# Side-chain changes in a nanobody modelled against a ComEA family protein

The target was a ComEA family DNA-binding protein from Wohlfahrtiimonas, and its sequence may represent only one domain. The binder was a 112-residue nanobody. Both chains are numbered sequentially, so the nanobody's positions do not follow a standard antibody scheme. All structures and outcomes described here were computed, and none was measured.

Target sequence: MKIIKIATFLLATLGFISTASALNINTADAPTLSAELKGIGMTKAEAIVSFRTEHGPFSEPNDLIAVPGIGPKIIEMIQDQITFEDTNTAVSEPAQ

Starting design: EVQLVESGGGLVQAGGSLRLSCVASGITIENDQVAWYRQPPGNERDWVATIALGRTAYADSVKGRFTVSRDNAKNTLYLQMNSLEPEDTATYYCWDYDRDIWGQGTLVTVSS

Predicted starting complex, target first:
């Protein structure tokens, strides 16, 4: 993870190294969720991954109430540590 | 014995409304994480809505049409279903996560 301040490309968001701290609740794997989130052990992390895989992505912190074992207290503890979308706006994936 | 019993299902026309009830016996659900799930014919059980204390969450397919609520004096969980569509046809179950108990289900059929 090298910080490349390619200011010549004028990426106004380069001041954010969001990928290093972006804990996307919809894409992070269970070990990462367990390691980074307060009150989330491996069991709860696996429940998060299972739920989003089966029922679709979360849109906001309150949606996590749907995950078995994740109640209001846990949501309050982690809501500031998570995002629900990637902050990467580079679109460079050809279909195929 | 501890059990959850759903009721209120039935046949309803598209666009109509139903209110489902889930009455808990032998336990108090006030502080539990409780949810509604549904199983469409021939398909897997899908999450619908959850309530825990003062927080609620809904599946995208039902947001704005369904409301989960709880009457603690009656020890009952409710699901108000409005603007019903044929795709809402399913057996609806309530689930108490803290106790790991499911109800027996109540069938909702939405005709076009």
């Amino acid at each position: 993870m090298k910080i490349i301040k390619i200011a010549t490309f004028l990426l106004a968001t380069l001041g954010f190294i969001s990928t290093a701290s972006a804990l996307n609740i919809n894409t992070a794997d269970a070990p990462t969720l367990s390691a980074e989130l307060k009150g989330i052990g491996m069991t709860k992390a696996e429940a998060i991954v299972s739920f989003r895989t089966e029922h679709g992505p979360f849109s906001e912190p309150n949606d996590l109430i749907a995950v078995p074992g994740i109640g209001p207290k846990i949501i309050e503890m982690i809501q500031d540590q998570i995002t629900f979308e990637d902050t990467n706006t580079a679109v460079s994936e050809p279909a195929q | 014995e501890v059990q959850l019993v759903e009721s209120g299902g039935g046949l309803v026309q598209a666009g109509g409304s139903l209110r489902l009830s889930c009455v808990a016996s032998g336990i108090t659900i006030e502080n539990d994480q409780v949810a509604w799930y549904r199983q469409p014919p021939g398909n897997e059980r899908d999450w619908v809505a959850t309530i825990a204390l003062g927080r609620t969450a809904y599946a995208d397919s039902v947001k704005g049409r369904f409301t989960v609520s709880r009457d603690n004096a009656k020890n009952t969980l409710y699901l108000q279903m409005n603007s019903l569509e044929p795709e809402d046809t399913a057996t609806y179950y309530c689930w108490d996560y803290d106790r790991d108990i499911w109800g027996q289900g109540t069938l909702v059929t939405v005709s076009s």

The site on the target comprised helical residues F51, H55, N62, D63, I65, A66, P72 and I75, with loop residues S59, V67, P68, G69 and I70. In the starting model, the nanobody reached it through Q33 in CDR1, several CDR2 residues and Y97 in CDR3. In the binder's framework, W47 lay against target F51, H55 and A66, and K63 formed a salt bridge with target D63.

Each trial altered the best design so far and was compared with it. The residues changed were always the binder's.

## CDR2 and CDR1

Trial 1 made the change T56S in CDR2, where the threonine's backbone formed a hydrogen bond with target N62. The calculation was indifferent, and the starting design was kept. S56 made the same bond, as expected for a main-chain interaction that does not involve the lost methyl group.

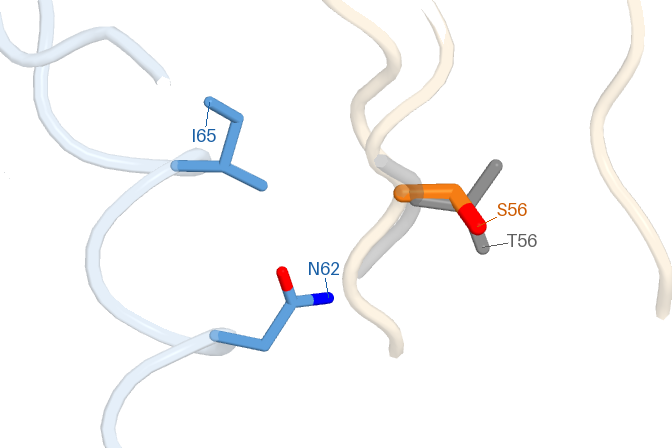
T56S near target N62 and I65, with the old side chain in gray, the new one in orange and the target's residues in blue. Here and below, any dashes link polar atoms that lie close in one sampled model; the text goes by what most predictions agree on, which may be fewer bonds.

Trial 2 tested I29L, at a CDR1 position without steady contact with the target. The result was neutral, and the change was not adopted. Leucine made no steady contact either, so exchanging these similar hydrophobic side chains probably mattered little to the interface.

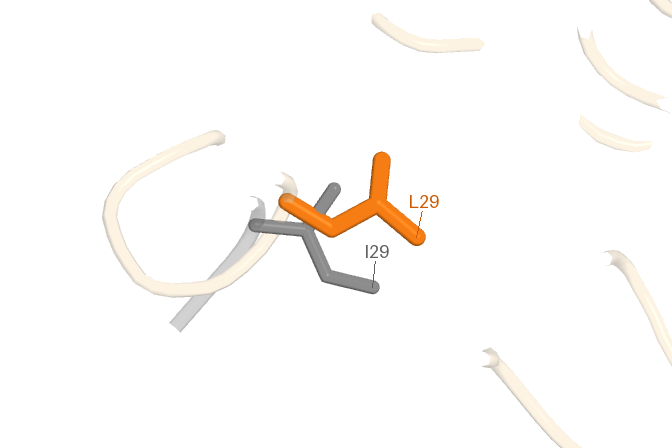
I29L, with no target residue close enough to be drawn.

Trial 3 combined T50M and A57V in CDR2. T50 had rested against target I65 and A66, and A57 against target D63. The pair was strongly disfavored by the calculation, and the variant could not be placed reliably on the target. Both replacements were larger and may have crowded a close fit, although their effects could not be separated.

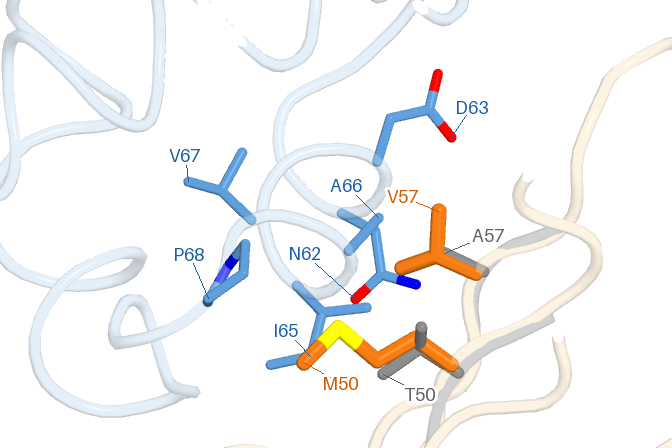
A57V and T50M, laid onto the earlier design's pose, with target N62, D63, I65 and A66.

## CDR3 at the target's loop

In trial 4, Y97F removed the hydroxyl from the tyrosine that lay against target P68. The calculation showed no real preference, and tyrosine stayed. F97 also met P68, while binder A57 gained contact with target I65. The hydroxyl appeared dispensable, consistent with a largely nonpolar contact against the proline ring.

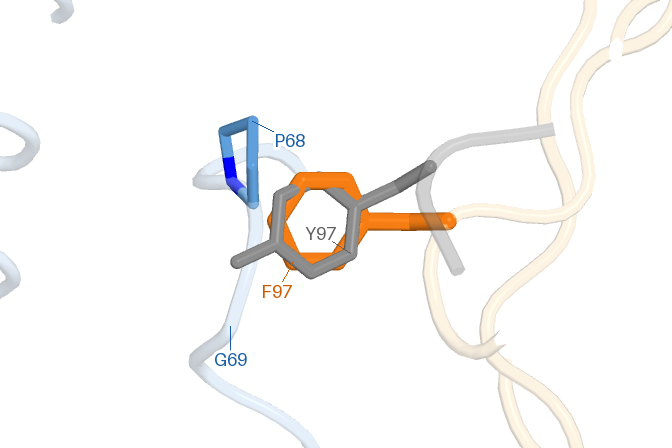
Y97F beside target P68 and G69.

Trial 5 replaced the same tyrosine, still the neighbor of target P68, through Y97R. This change was heavily disfavored by the calculation and left the position of the binder uncertain. A charged guanidinium group was probably a poor match for a stretch of the target that offered no acidic side chain to compensate it.

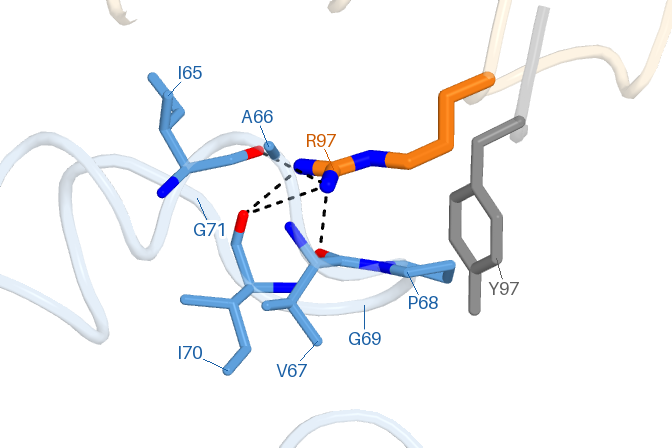
Y97R beside the target segment from I65 to G71.

## Positions facing I65 and P72

Trial 6 paired Q33I with L53N. Q33 had formed hydrogen bonds with the backbone of target I65, V67, G69 and I70, and L53 had touched target P72. The calculation strongly disfavored the variant and gave it no dependable binding geometry. An isoleucine side chain cannot form hydrogen bonds, which made position 33 a plausible cause, but the two changes were not tested apart.

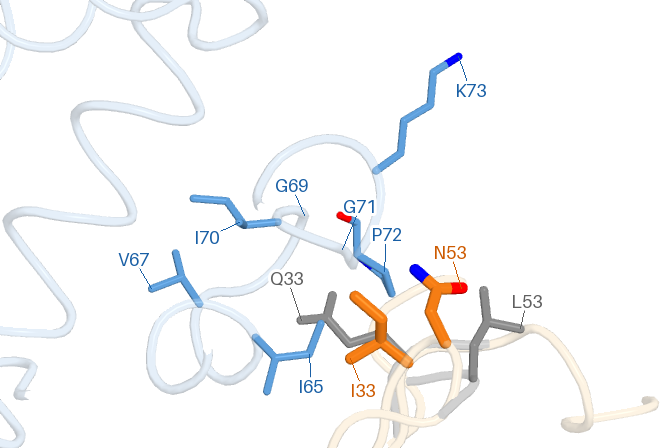
Q33I and L53N, laid onto the earlier design's pose, with target I65, V67, G69, I70 and P72.

Trial 7 introduced A52E, where the alanine sat against target I65 and P72. Glutamate was disfavored by a wide margin, and no credible complex emerged. A methyl group suited these nonpolar neighbors, whereas a longer, charged side chain probably lacked both room and a polar partner.

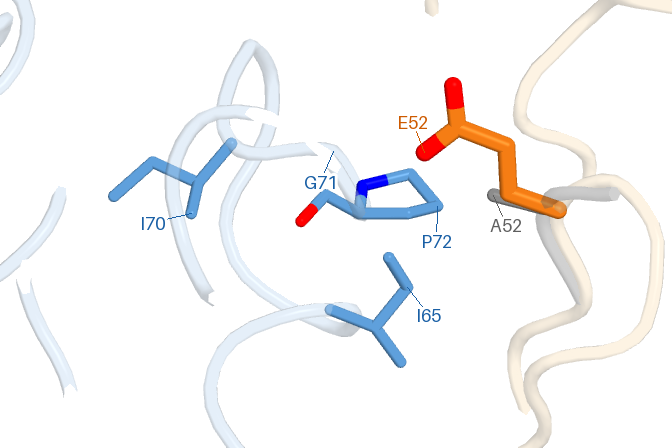
A52E, laid onto the earlier design's pose, with target I65, I70, G71 and P72.

## Around the segment from I65 to I70

Trial 8 returned to the tyrosine against target P68 with Y97M. The change was favored by the calculation, and this variant became the best design so far. M97 touched target A66 and V67 as well as P68, while binder A57 shifted its contact from target D63 to I65. A flexible, uncharged side chain may have followed the surface more closely than either aromatic ring, without the charge of arginine.

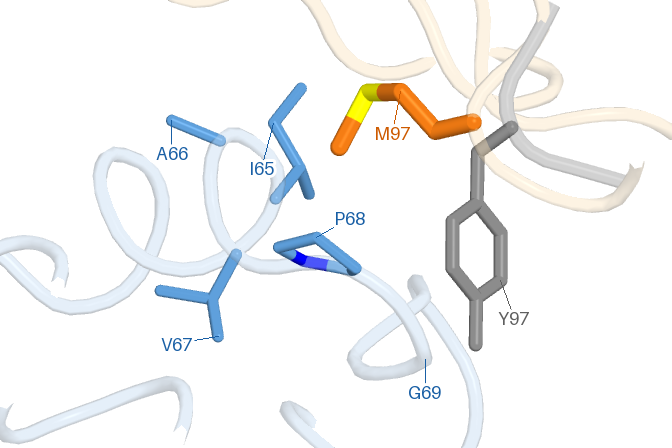
Y97M beside target A66, V67 and P68.

Trial 9 made Q33L alone, replacing the glutamine that bonded to the backbone of target I65, V67, G69 and I70. The calculation disfavored it sharply, and the binder no longer had a well-defined placement. Leucine is close to glutamine in size but has no amide, so this single change suggested that the hydrogen bonds were central to the predicted binding.

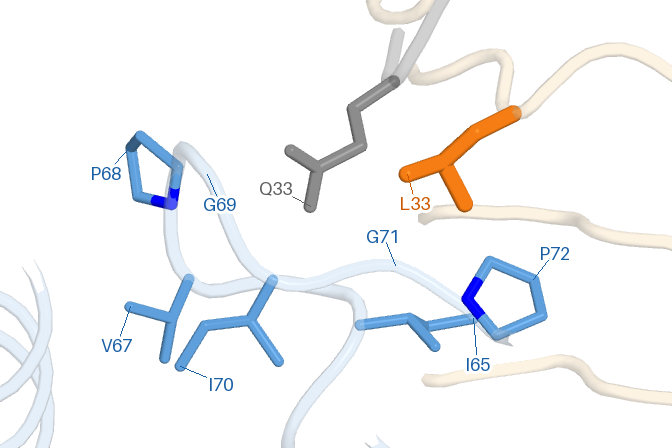
Q33L beside target I65, V67, G69 and I70.

## CDR2 and the edges of the interface

Trial 10 combined T50D and R55W. T50 lay against target I65 and A66. In the best design so far, binder R55 formed a hydrogen bond with target N62, touched N62, I65 and P72, and made a salt bridge with target E76. The combination was strongly disfavored by the calculation, with no trustworthy arrangement of the two chains. Either a carboxylate against a nonpolar surface or the bulk of tryptophan could have been responsible.

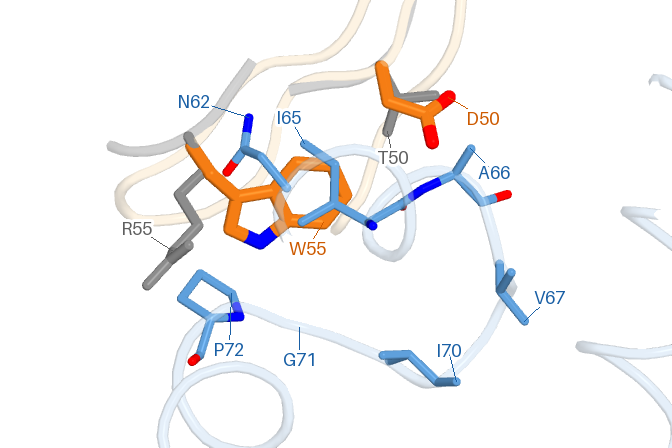
R55W and T50D, laid onto the earlier design's pose, with target N62, I65, A66 and P72.

Trial 11 joined L53G, which removed a side chain touching target P72, with D100N, at a CDR3 position lacking steady target contact. The calculation favored the pair, and both changes were carried forward. G53 only grazed P72, N100 stayed clear of the target, and binder A57 regained contact with target D63. These contacts did not readily explain the gain. Greater loop freedom or the loss of a negative charge might have helped, but neither was isolated.

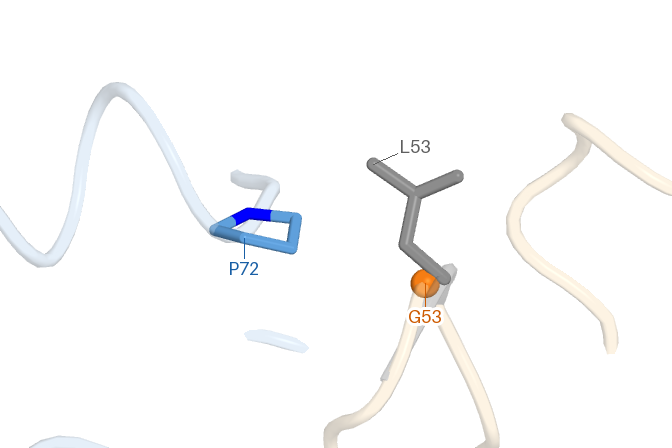
L53G beside target P72.

Trial 12 made E30S and R55L. E30, in CDR1, had no steady target contact, whereas R55 touched target N62, I65, P72 and I75, with its hydrogen bond to N62 and salt bridge to E76. This variant was favored by the calculation and became the best design so far. S30 remained out of contact, and L55 lay against N62, I65 and P72 without either polar interaction. Nonpolar coverage of this patch may have mattered more than arginine's charge, although E30S could also have contributed.

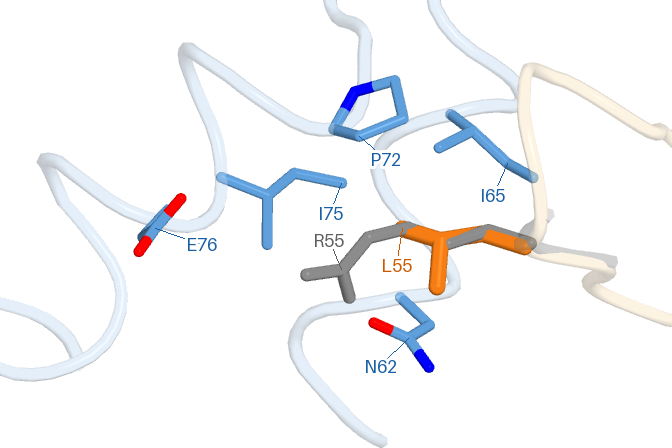
R55L among target N62, I65, P72, I75 and E76.

## CDR1 and CDR2 around I65

Trial 13 combined Q33L and L55A. Q33 still bonded to the backbone of target I65, V67, G69 and I70, and L55 covered target N62, I65 and P72. The calculation strongly disfavored the pair and did not settle on a reliable complex. Because Q33L alone had produced a similar result, the trial revealed little about alanine at position 55.

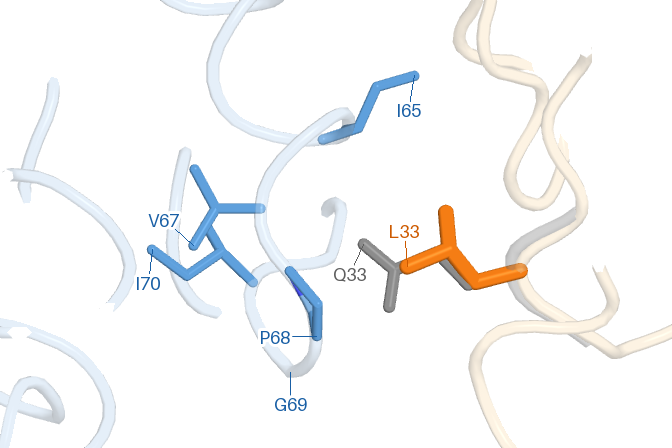
Q33L, laid onto the earlier design's pose, with target I65, V67, G69 and I70.

In trial 14, Q33D replaced the same backbone-bonding glutamine, and T50P replaced the threonine against target I65 and A66. The variant was heavily disfavored by the calculation, and its placement was uncertain. Aspartate is shorter than glutamine and its charged side chain cannot donate hydrogen bonds to backbone carbonyls, while proline may have distorted the strand at position 50. Either could have disrupted the interface.

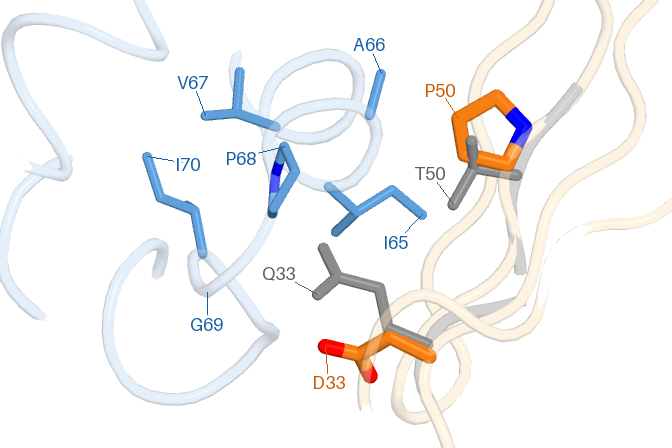
Q33D and T50P, laid onto the earlier design's pose, with the target segment from I65 to I70.

## CDR2 together with CDR3

Trial 15 paired A52S with M97Y. At this stage A52 touched target I65, and M97 touched target A66 and P68. The calculation disfavored the pair by a large margin. S52 still met I65, while Y97 lay against P68 and G69 and no longer reached A66. Undoing the earlier methionine change probably accounted for part of the loss, and a hydroxyl beside nonpolar I65 may have added to it.

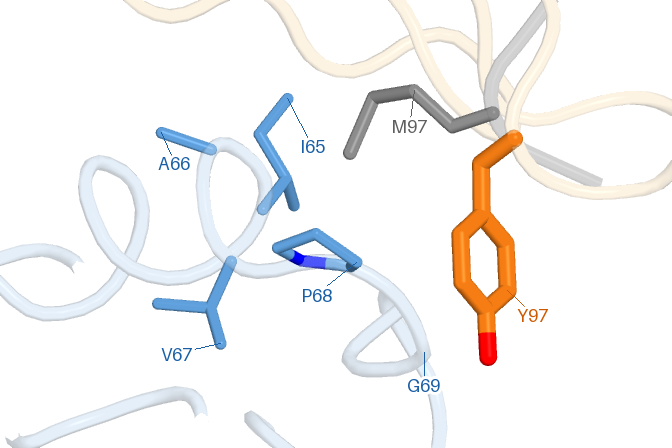
M97Y beside target A66, P68 and G69.

Trial 16 coupled M97Y with L55S, replacing the methionine against target A66 and P68 and the leucine against target N62, I65 and P72. These changes were strongly disfavored by the calculation. S55 formed a hydrogen bond with N62 and touched I65 but lost P72. Y97 bonded to the backbone of A66 and contacted A66, V67 and P68, and the backbone of binder T56 regained its bond to N62. The added hydrogen bonds apparently did not offset the loss of leucine and methionine, whose separate contributions remained unknown.

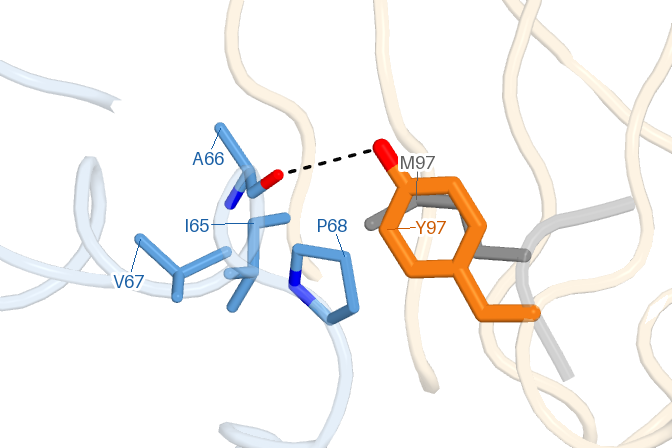
M97Y beside target I65, A66, V67 and P68.

Trial 17 tested A57F and W95I. A57 sat against target D63 and I65, and W95, in CDR3, against target P68. The calculation sharply disfavored this variant and could not orient it with confidence. Phenylalanine may have been too large for the alanine's space, and isoleucine lacked the broad ring that tryptophan had offered the proline.

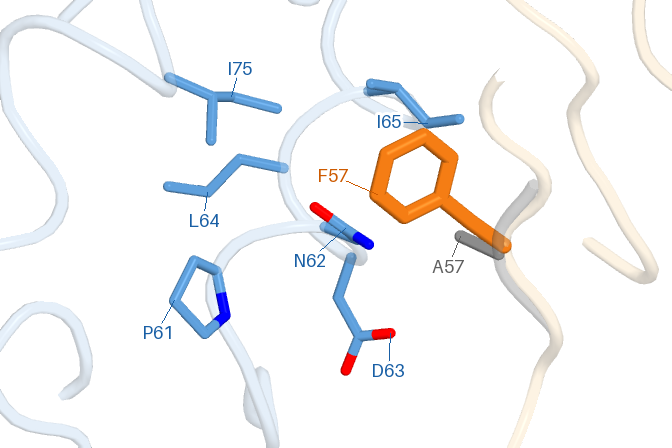
A57F, laid onto the earlier design's pose, with target N62, D63, L64 and I65.

## The CDR2 face

Trial 18 made T50W and A57S, at positions touching target I65 and A66, and target D63 and I65, respectively. The pair was strongly disfavored by the calculation, and no dependable complex was obtained. Serine adds little volume, so crowding by tryptophan seemed the likelier cause, though that remained an inference.

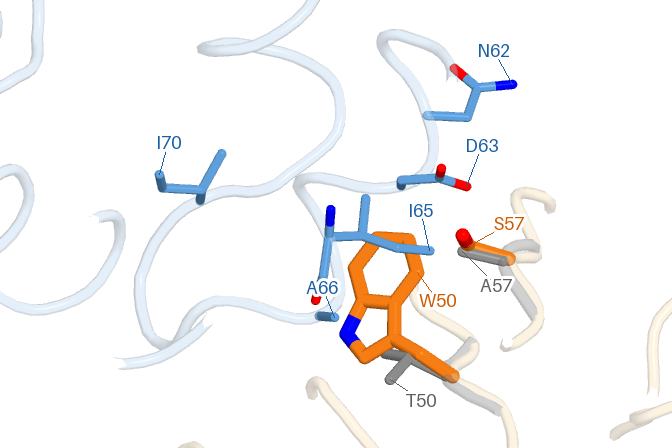
T50W and A57S, laid onto the earlier design's pose, with target N62, D63, I65 and A66.

Trial 19 combined A52P and L55E. A52 touched target I65, and L55 covered target N62, I65 and P72. The calculation heavily disfavored the result, again without a well-defined placement. Proline could have strained the CDR2 backbone, and glutamate would have brought a negative charge to a largely nonpolar patch near target E76.

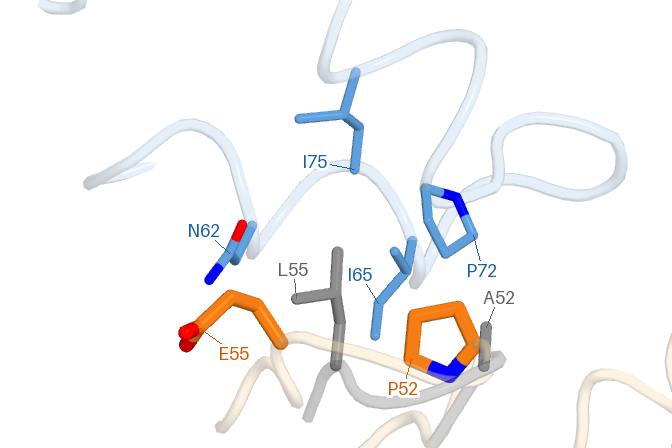
L55E and A52P, laid onto the earlier design's pose, with target N62, I65, P72 and I75.

## The resulting interface

The best design overall came from trial 12 and carried E30S, L53G, R55L, Y97M and D100N. It was strongly favored by the calculation over the starting design, and its interface was predicted with confidence.

Final design: EVQLVESGGGLVQAGGSLRLSCVASGITISNDQVAWYRQPPGNERDWVATIAGGLTAYADSVKGRFTVSRDNAKNTLYLQMNSLEPEDTATYYCWDMDRNIWGQGTLVTVSS

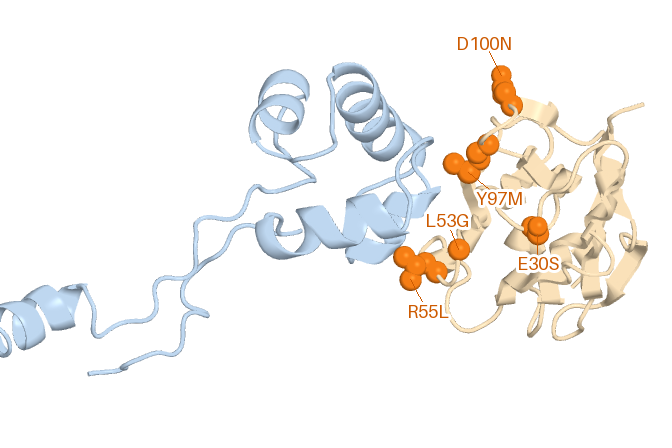
The whole final complex, with the target in pale blue, the binder in pale orange and the side chains that differ from the start as orange spheres.

## What the predictions favor at this site

The predictions favored a polar anchor surrounded by close, mostly nonpolar contacts. The anchor was binder Q33, whose amide bonded to the backbone of target I65, V67, G69 and I70. Every variant that replaced it was strongly disfavored, including the lone change to leucine.

Around target I65, the preferred design kept small side chains at binder T50, A52 and A57, with leucine at position 55 reaching target N62 and P72. Only A52E was tested alone among these positions, so the other preferences were less certain. At target P68, the predictions favored flexible, uncharged methionine at binder position 97 over an aromatic ring, with binder W95 alongside. In the framework, binder W47 covered target F51, H55 and A66, and binder D46 bonded to target H55, but neither was varied. Binder positions 29 and 56 tolerated conservative changes, and position 53 needed no side chain.

The predictions argued against removing the glutamine amide, placing glutamate at binder position 52 or placing arginine at position 97. Paired changes also cautioned against bulk at positions 50 and 57 and proline at 50 and 52. Extra hydrogen bonds or salt bridges did not by themselves signal stronger predicted binding.